Side-chain choices in a minibinder for a BclA C-terminal domain-containing protein

The target is a BclA C-terminal domain-containing protein from Paenibacillus.

Target sequence, possibly a single domain of the protein: MPNNGADFRGLGANAGNGIVYADGFAGAGGVVGPKTIINTTITFDPPSLATGAIAVSSGITLTGTALGDHVELYPPYDTQGIAVQAQASAANTIVISLHNRSAGTVDLASGTWGVVVKRRV

Starting binder sequence: SSPRMREMFDRMLDILEEPGDWSGEPEMVFTWEEFREFLRWIDENGIELPESMKEQMRLFKEWLEEAES

Structure prediction before any mutation:
Amino acid sequence: MPNNGADFRGLGANAGNGIVYADGFAGAGGVVGPKTIINTTITFDPPSLATGAIAVSSGITLTGTALGDHVELYPPYDTQGIAVQAQASAANTIVISLHNRSAGTVDLASGTWGVVVKRRV
Amino acid sequence: SSPRMREMFDRMLDILEEPGDWSGEPEMVFTWEEFREFLRWIDENGIELPESMKEQMRLFKEWLEEAES
Repeated sequence: MPNNGADFRGLGANAGNGIVYADGFAGAGGVVGPKTIINTTITFDPPSLATGAIAVSSGITLTGTALGDHVELYPPYDTQGIAVQAQASAANTIVISLHNRSAGTVDLASGTWGVVVKRRV
Repeated sequence: SSPRMREMFDRMLDILEEPGDWSGEPEMVFTWEEFREFLRWIDENGIELPESMKEQMRLFKEWLEEAES
């Protein structure tokens, strides 16, 4: 990325793909927003869950994560009343929690889930 | 119930802080009643929570509140 600081035309130069490449942006107050550090996918096979059950997965290796990072999950299907959330619980580790809020047992299929990790700067 | 709650605490901490291989089986499964008992145990005994567990408990409390609304 060009480092001339004052020339937005050179900042993260457009490579013909319509994307701006930068380490961050700050508004008038000089506060830089959170940085997306990972945008990837994982293979995840949720367990079968009875009505009302809560499950916590084993730790899933996701290199580059750190405690305190914010993790966003993108299921590849209708989760059928299963609530999901994730935590970057330790270095290089995320944990997925599931809660079956439906009236019946749900066993979601193994699938490719999107995972986005953001870090406060 | 105290030994069970201590076991639940230790297991959850291991899960949160140790990477493992996901095999399609959960490390922990529990009910809302078990989680409510866990919260009472923490409060009654002044249990100090590691940061990873504080965040996980906050997330579960939000879920519990949603489930009751």

All structures and binding effects described here are predicted by computation, and none has been measured.

The starting binder is our first reference, and the first mutation is L16S. Binder L16, in helix 1, rests against target S89 and V95, and its backbone hydrogen-bonds to S89. Summary for L16S: a large predicted setback. The variant cannot be placed on the target with confidence. Serine is probably too small and polar to replace leucine against a valine.

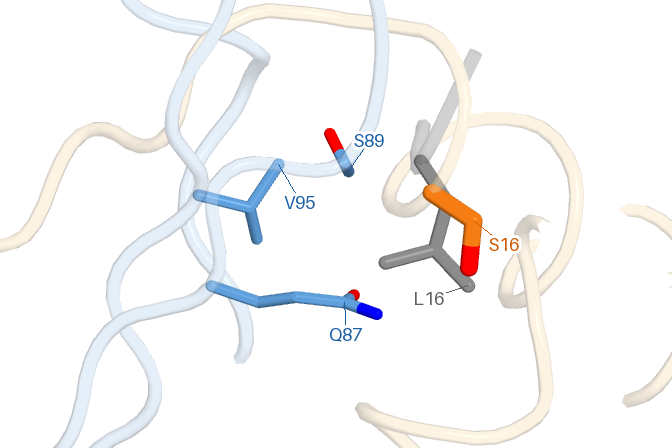
L16S laid onto the earlier pose near target Q87, S89 and V95, with the old side chain gray, the new one orange and target residues blue. Dashes in these pictures mark polar contacts in a single prediction; the text goes by what most predictions agree on, which may be fewer bonds.

I15Y changes the neighboring binder residue, which only grazes target V56, S57, G59 and V95. The predicted binding verdict for I15Y: greatly worsened. Again no reliable bound arrangement emerges. A light contact need not mean spare room, and the tyrosine ring may be too bulky here.

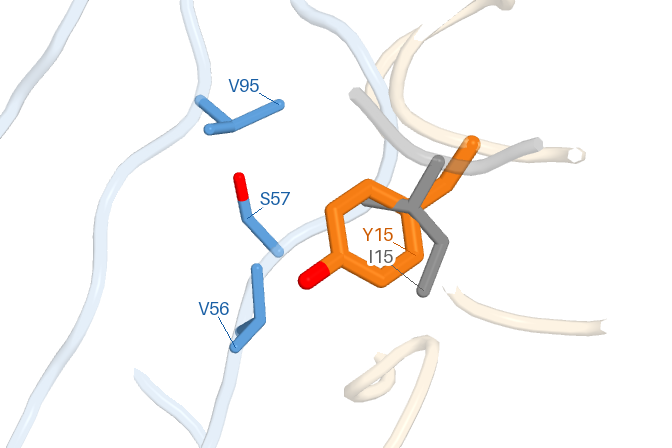
I15Y beside target V56, S57 and V95.

F35V alters a residue in binder helix 2 that has no consistent contact with the target. Relative to the reference, F35V is predicted to be highly beneficial for binding, and it is carried forward. V35 lies against target I54, as binder W63 now does too, while binder F60 loses touch with target S97. The smaller side chain may let the binder settle more closely around the nonpolar I54.

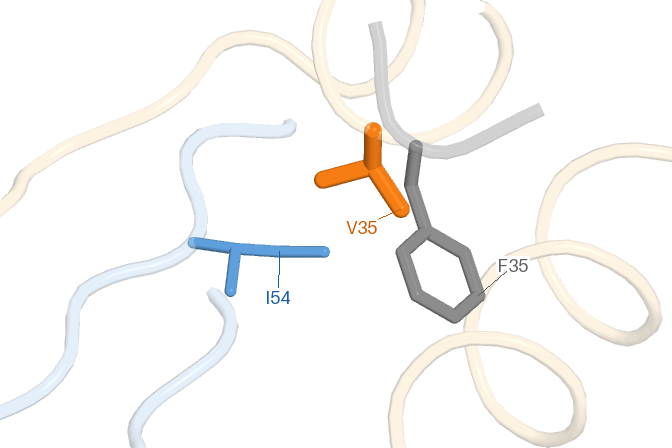
F35V with target I54.

Also in helix 2 is W32E. In the current reference, binder W32 just brushes target G52. The modelled hold on the target becomes much tighter, and this design becomes the reference. E32 sits against G52 and hydrogen-bonds to target H99. Elsewhere, binder W63 gains target Q85, and binder E27 trades a backbone hydrogen bond with target V56 for packing against P47 and S57. A carboxylate is a good partner for histidine, which plausibly explains much of the gain.

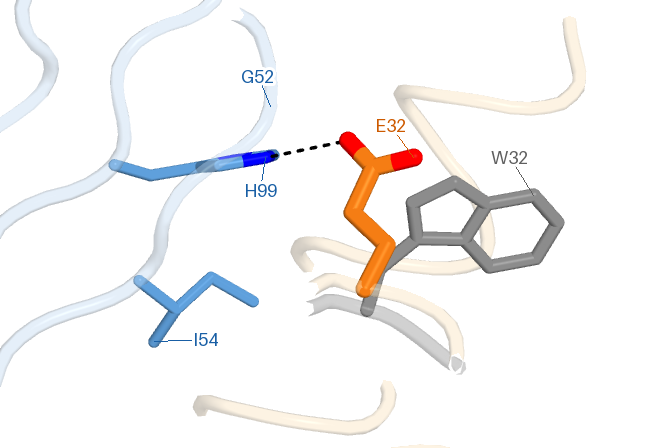
W32E among target G52, I54 and H99.

W63F trims a large ring in binder helix 3 that covers target I54, A83, Q85, S97, L98 and H99. Here W63F keeps predicted binding about steady, and the reference retains W63. Phenylalanine reaches the same residues, suggesting that this patch of target strands accepts an aromatic face without needing tryptophan in particular.

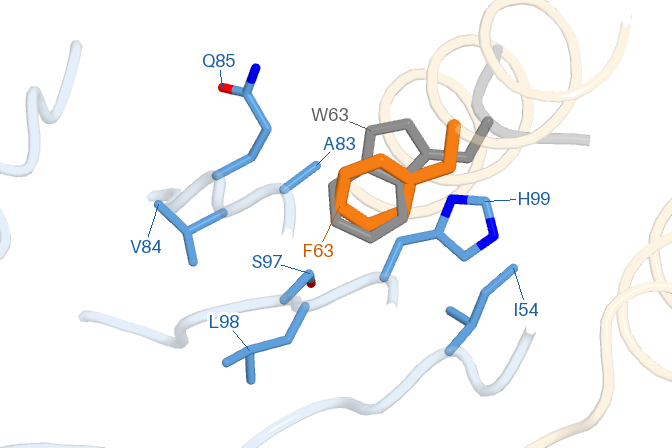
W63F over target I54, A83, V84, Q85, S97, L98 and H99.

E18P/W22P puts two prolines in the binder loop after helix 1. E18 lightly touches target G59 and T93, and W22 has no lasting target contact. In summary, E18P/W22P is a predicted improvement, and both mutations are kept. P18 meets target T93, while P22 lies against G59, T61 and T93 and shares a backbone hydrogen bond with G59. Proline restricts the backbone and may steady the binder loop against these target residues, but neither mutation can be credited alone.

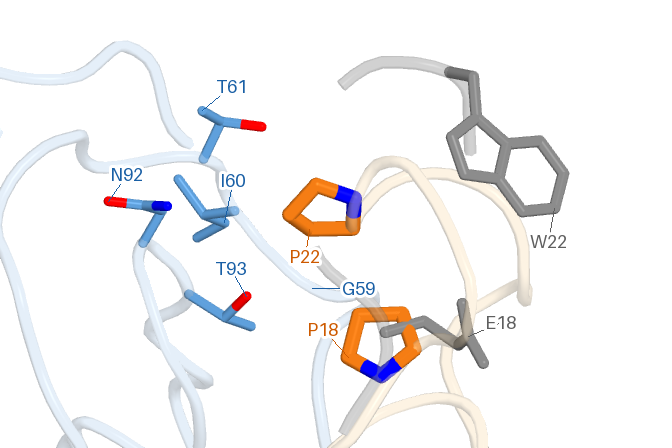
E18P/W22P, with the old binder laid onto the new pose, near target G59, I60, T61, N92 and T93.

L16F returns to the binder leucine that contacts target S89 and V95. The computed verdict on binding: worsened, so leucine stays. F16 keeps those neighbors and adds target V56 and Q87, but its backbone hydrogen bond to S89 disappears, and binder I15, P18 and P22 each lose some packing. The ring probably nudges the helix and loop out of place. A residue can gain contacts while the design as a whole suffers.

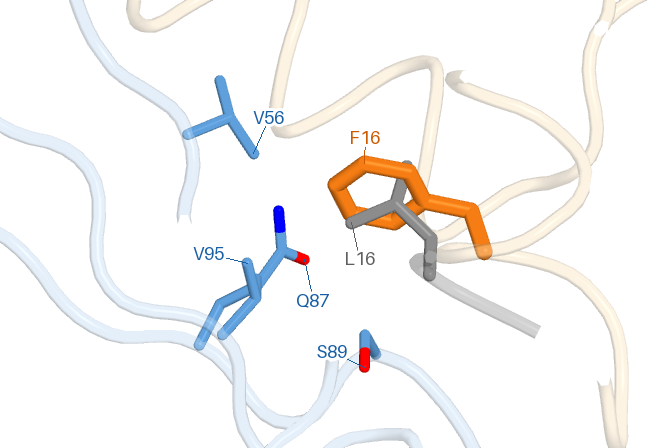
L16F beside target V56, Q87, S89 and V95.

E27G removes a binder loop side chain at a position that leans on target P47 and S57. Compared with the reference, E27G is expected to be roughly neutral for binding, and it is not adopted. Glycine only skims target V56, S57 and S58, so the glutamate's packing appears to contribute little.

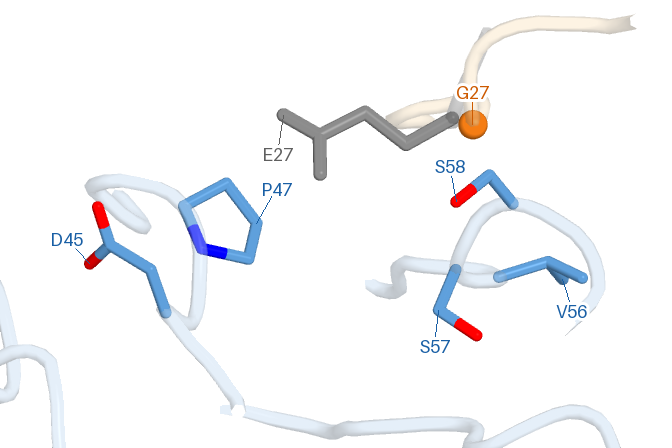
E27G near target D45, P47, V56, S57 and S58.

E32K reverses the charge of the binder residue that touches target G52 and hydrogen-bonds to H99. The predicted effect is a much looser hold, and E32 remains. Lysine still meets G52 but makes no bond to H99, and binder P22 loses its contacts with target G59 and T61. With both tryptophan and lysine faring far worse than glutamate, the likely preference is for an acidic hydrogen-bond acceptor beside the histidine.

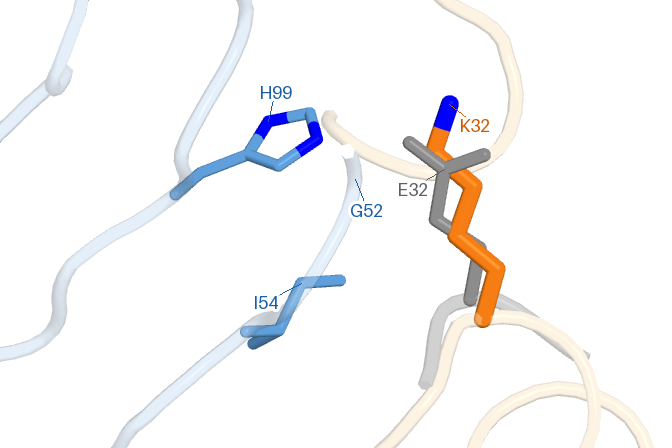
E32K among target G52, I54 and H99.

E25Q/L64M changes two binder residues at the fringe of the interface: loop residue E25 grazes target S58 and G59, and L64 in helix 3 grazes target I54. Summary for E25Q/L64M: a neutral change in predicted binding, leaving the reference as it is. M64 now packs against I54, Q25 only brushes S58, and binder W63 loses target Q85. These shifts may be minor, or they may cancel.

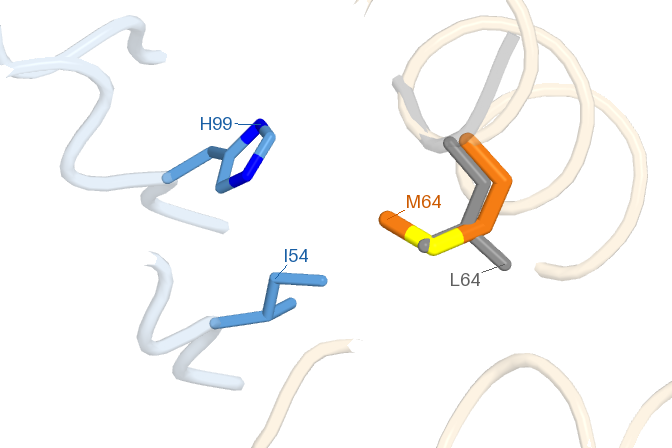
L64M with target I54 and H99.

P22H replaces the binder proline that rests on target G59, T61 and T93 and bonds to the G59 backbone. The predicted binding verdict for P22H: steady, with P22 retained. Histidine keeps only a faint contact with T61. The contacts do not explain this tolerance, which cautions against attributing the earlier loop improvement to P22's packing.

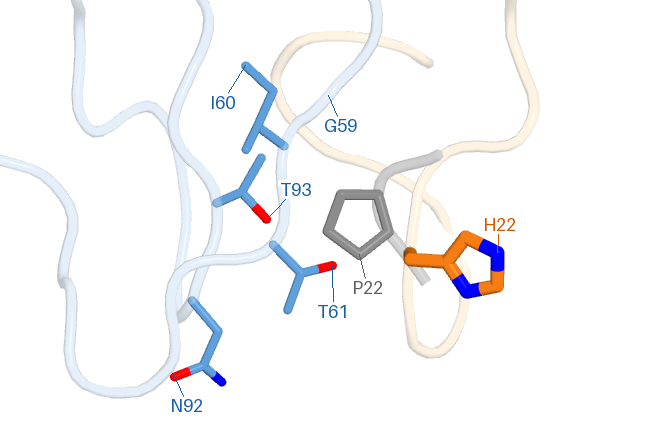
P22H near target G59, I60, T61, N92 and T93.

I15T revisits binder I15, which in the present reference lies against target S58 and V95. Relative to that reference, I15T is predicted to be neutral for binding, and it is not carried forward. Threonine keeps both contacts. It is compact and branched like isoleucine, so size may matter more than polarity here, although tyrosine was tried in a different background.

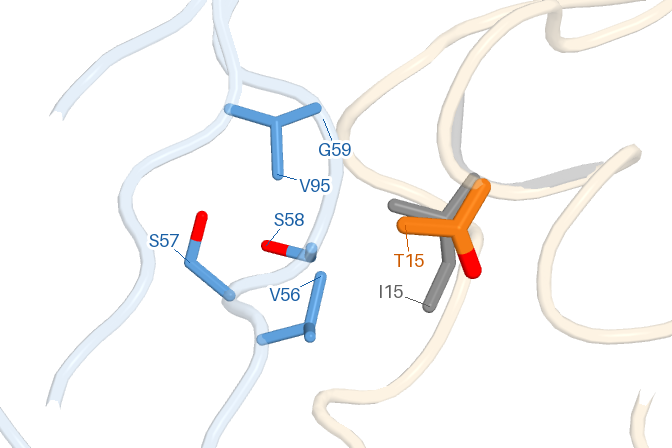
I15T beside target V56, S57, S58, G59 and V95.

P22N/S23T changes adjacent residues in the binder loop. P22 contacts target G59, T61 and T93, whereas S23 scarcely reaches G59. The modelled hold is neither tighter nor looser, and the reference stands. N22 has no stable target contact, but T23 packs against G59, and new backbone hydrogen bonds link binder E25 and E27 to target S58 and binder E66 to target R101. The loop seems to have more than one workable arrangement.

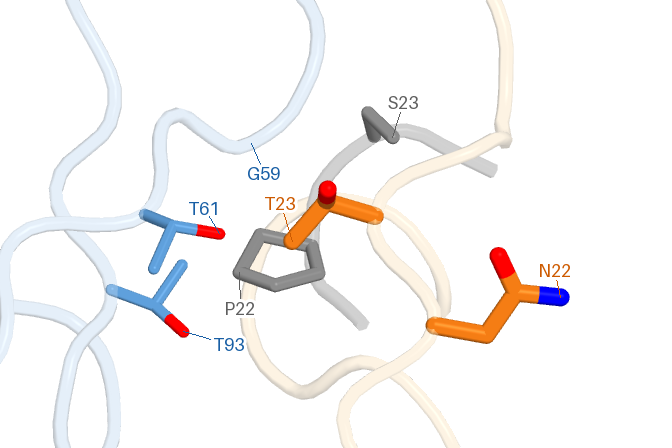
P22N/S23T, with the old binder laid onto the new pose, near target G59, T61 and T93.

L16Y puts tyrosine in place of the binder leucine against target S89 and V95. Here L16Y sharply lowers predicted binding and is set aside. Y16 still touches both residues but lacks the backbone hydrogen bond to S89. Binder I15 and P18 lose packing, and P22 loses its bond to target G59. As with phenylalanine, bulk probably displaces the neighboring loop, and the added hydroxyl may make the fit harder still.

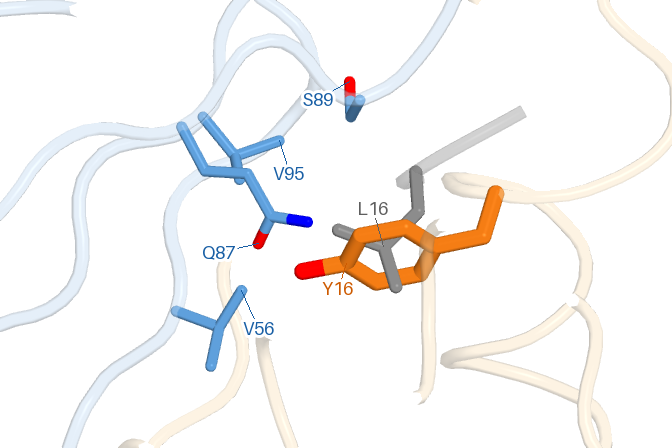
L16Y beside target V56, Q87, S89 and V95.

E66D shortens the acidic residue in binder helix 3 that lies against target R101 and forms a salt bridge with it. In summary, E66D is a neutral change in the prediction, and E66 stays. Aspartate hardly reaches R101, so the salt bridge seems to add little, as is common when water competes for charged groups.

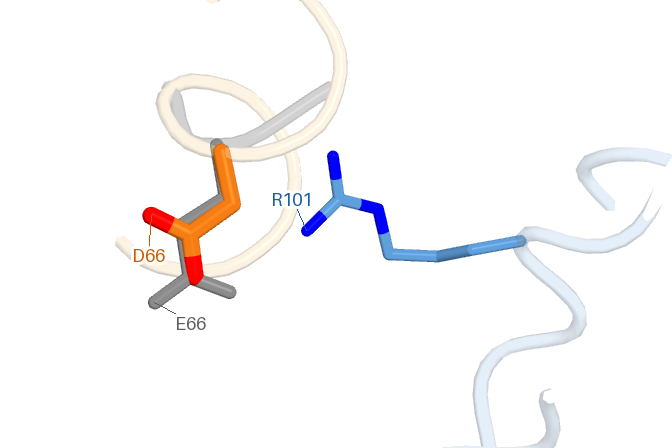
E66D with target R101.

L16P/F30W combines mutations in binder helix 1 and the binder strand. L16 contacts target S89 and V95, and F30 shares a backbone hydrogen bond with target I54. Against the reference, L16P/F30W is expected to be highly detrimental to binding, and neither mutation is kept. W30 preserves the bond to I54 and adds packing on target V56. P16 leaves S89 and V95 and bonds to the backbone of target G59, which binder P22 gives up. Proline may distort the helix, in keeping with the sensitivity of position 16, but the two effects cannot be separated.

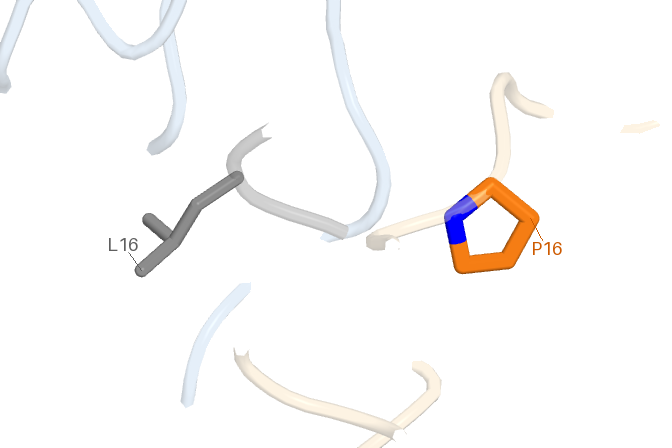
L16P, with the old binder laid onto the new pose and no target residue close enough to draw.

The best design of the series carries E18P/W22P/W32E/F35V. It is predicted to bind far better than the start, with a confidently modelled interface.

Final binder sequence: SSPRMREMFDRMLDILEPPGDPSGEPEMVFTEEEVREFLRWIDENGIELPESMKEQMRLFKEWLEEAES

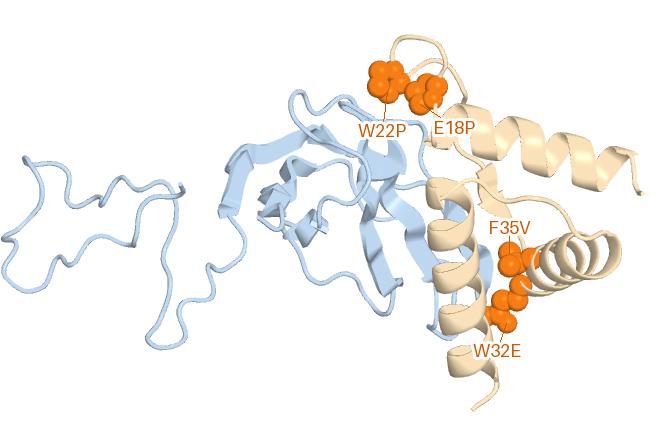
The whole final complex, with the target pale blue, the binder pale orange and side chains that differ from the start as orange spheres.

Against this target, the predictions favor leucine at binder position 16 against target S89 and V95, glutamate at 32 beside target H99, and a small nonpolar valine at 35 against target I54. Binder position 63 covers the patch around target A83, S97 and H99 about equally well with tryptophan or phenylalanine, and position 15 accepts a compact, branched isoleucine or threonine. Prolines at 18 and 22 are favored as a pair, although 22 tolerates substitution, as do 27 and 66.

In the model, binder M28 and F30 also pair through their backbones with target V56 and I54, while binder S52, E55, Q56, L59 and F60 line the target's strands, but no design isolates their side-chain preferences. The predictions argue against serine or the aromatic rings tried at binder position 16, tyrosine at 15, lysine or tryptophan at 32, phenylalanine at 35, and the L16P/F30W combination.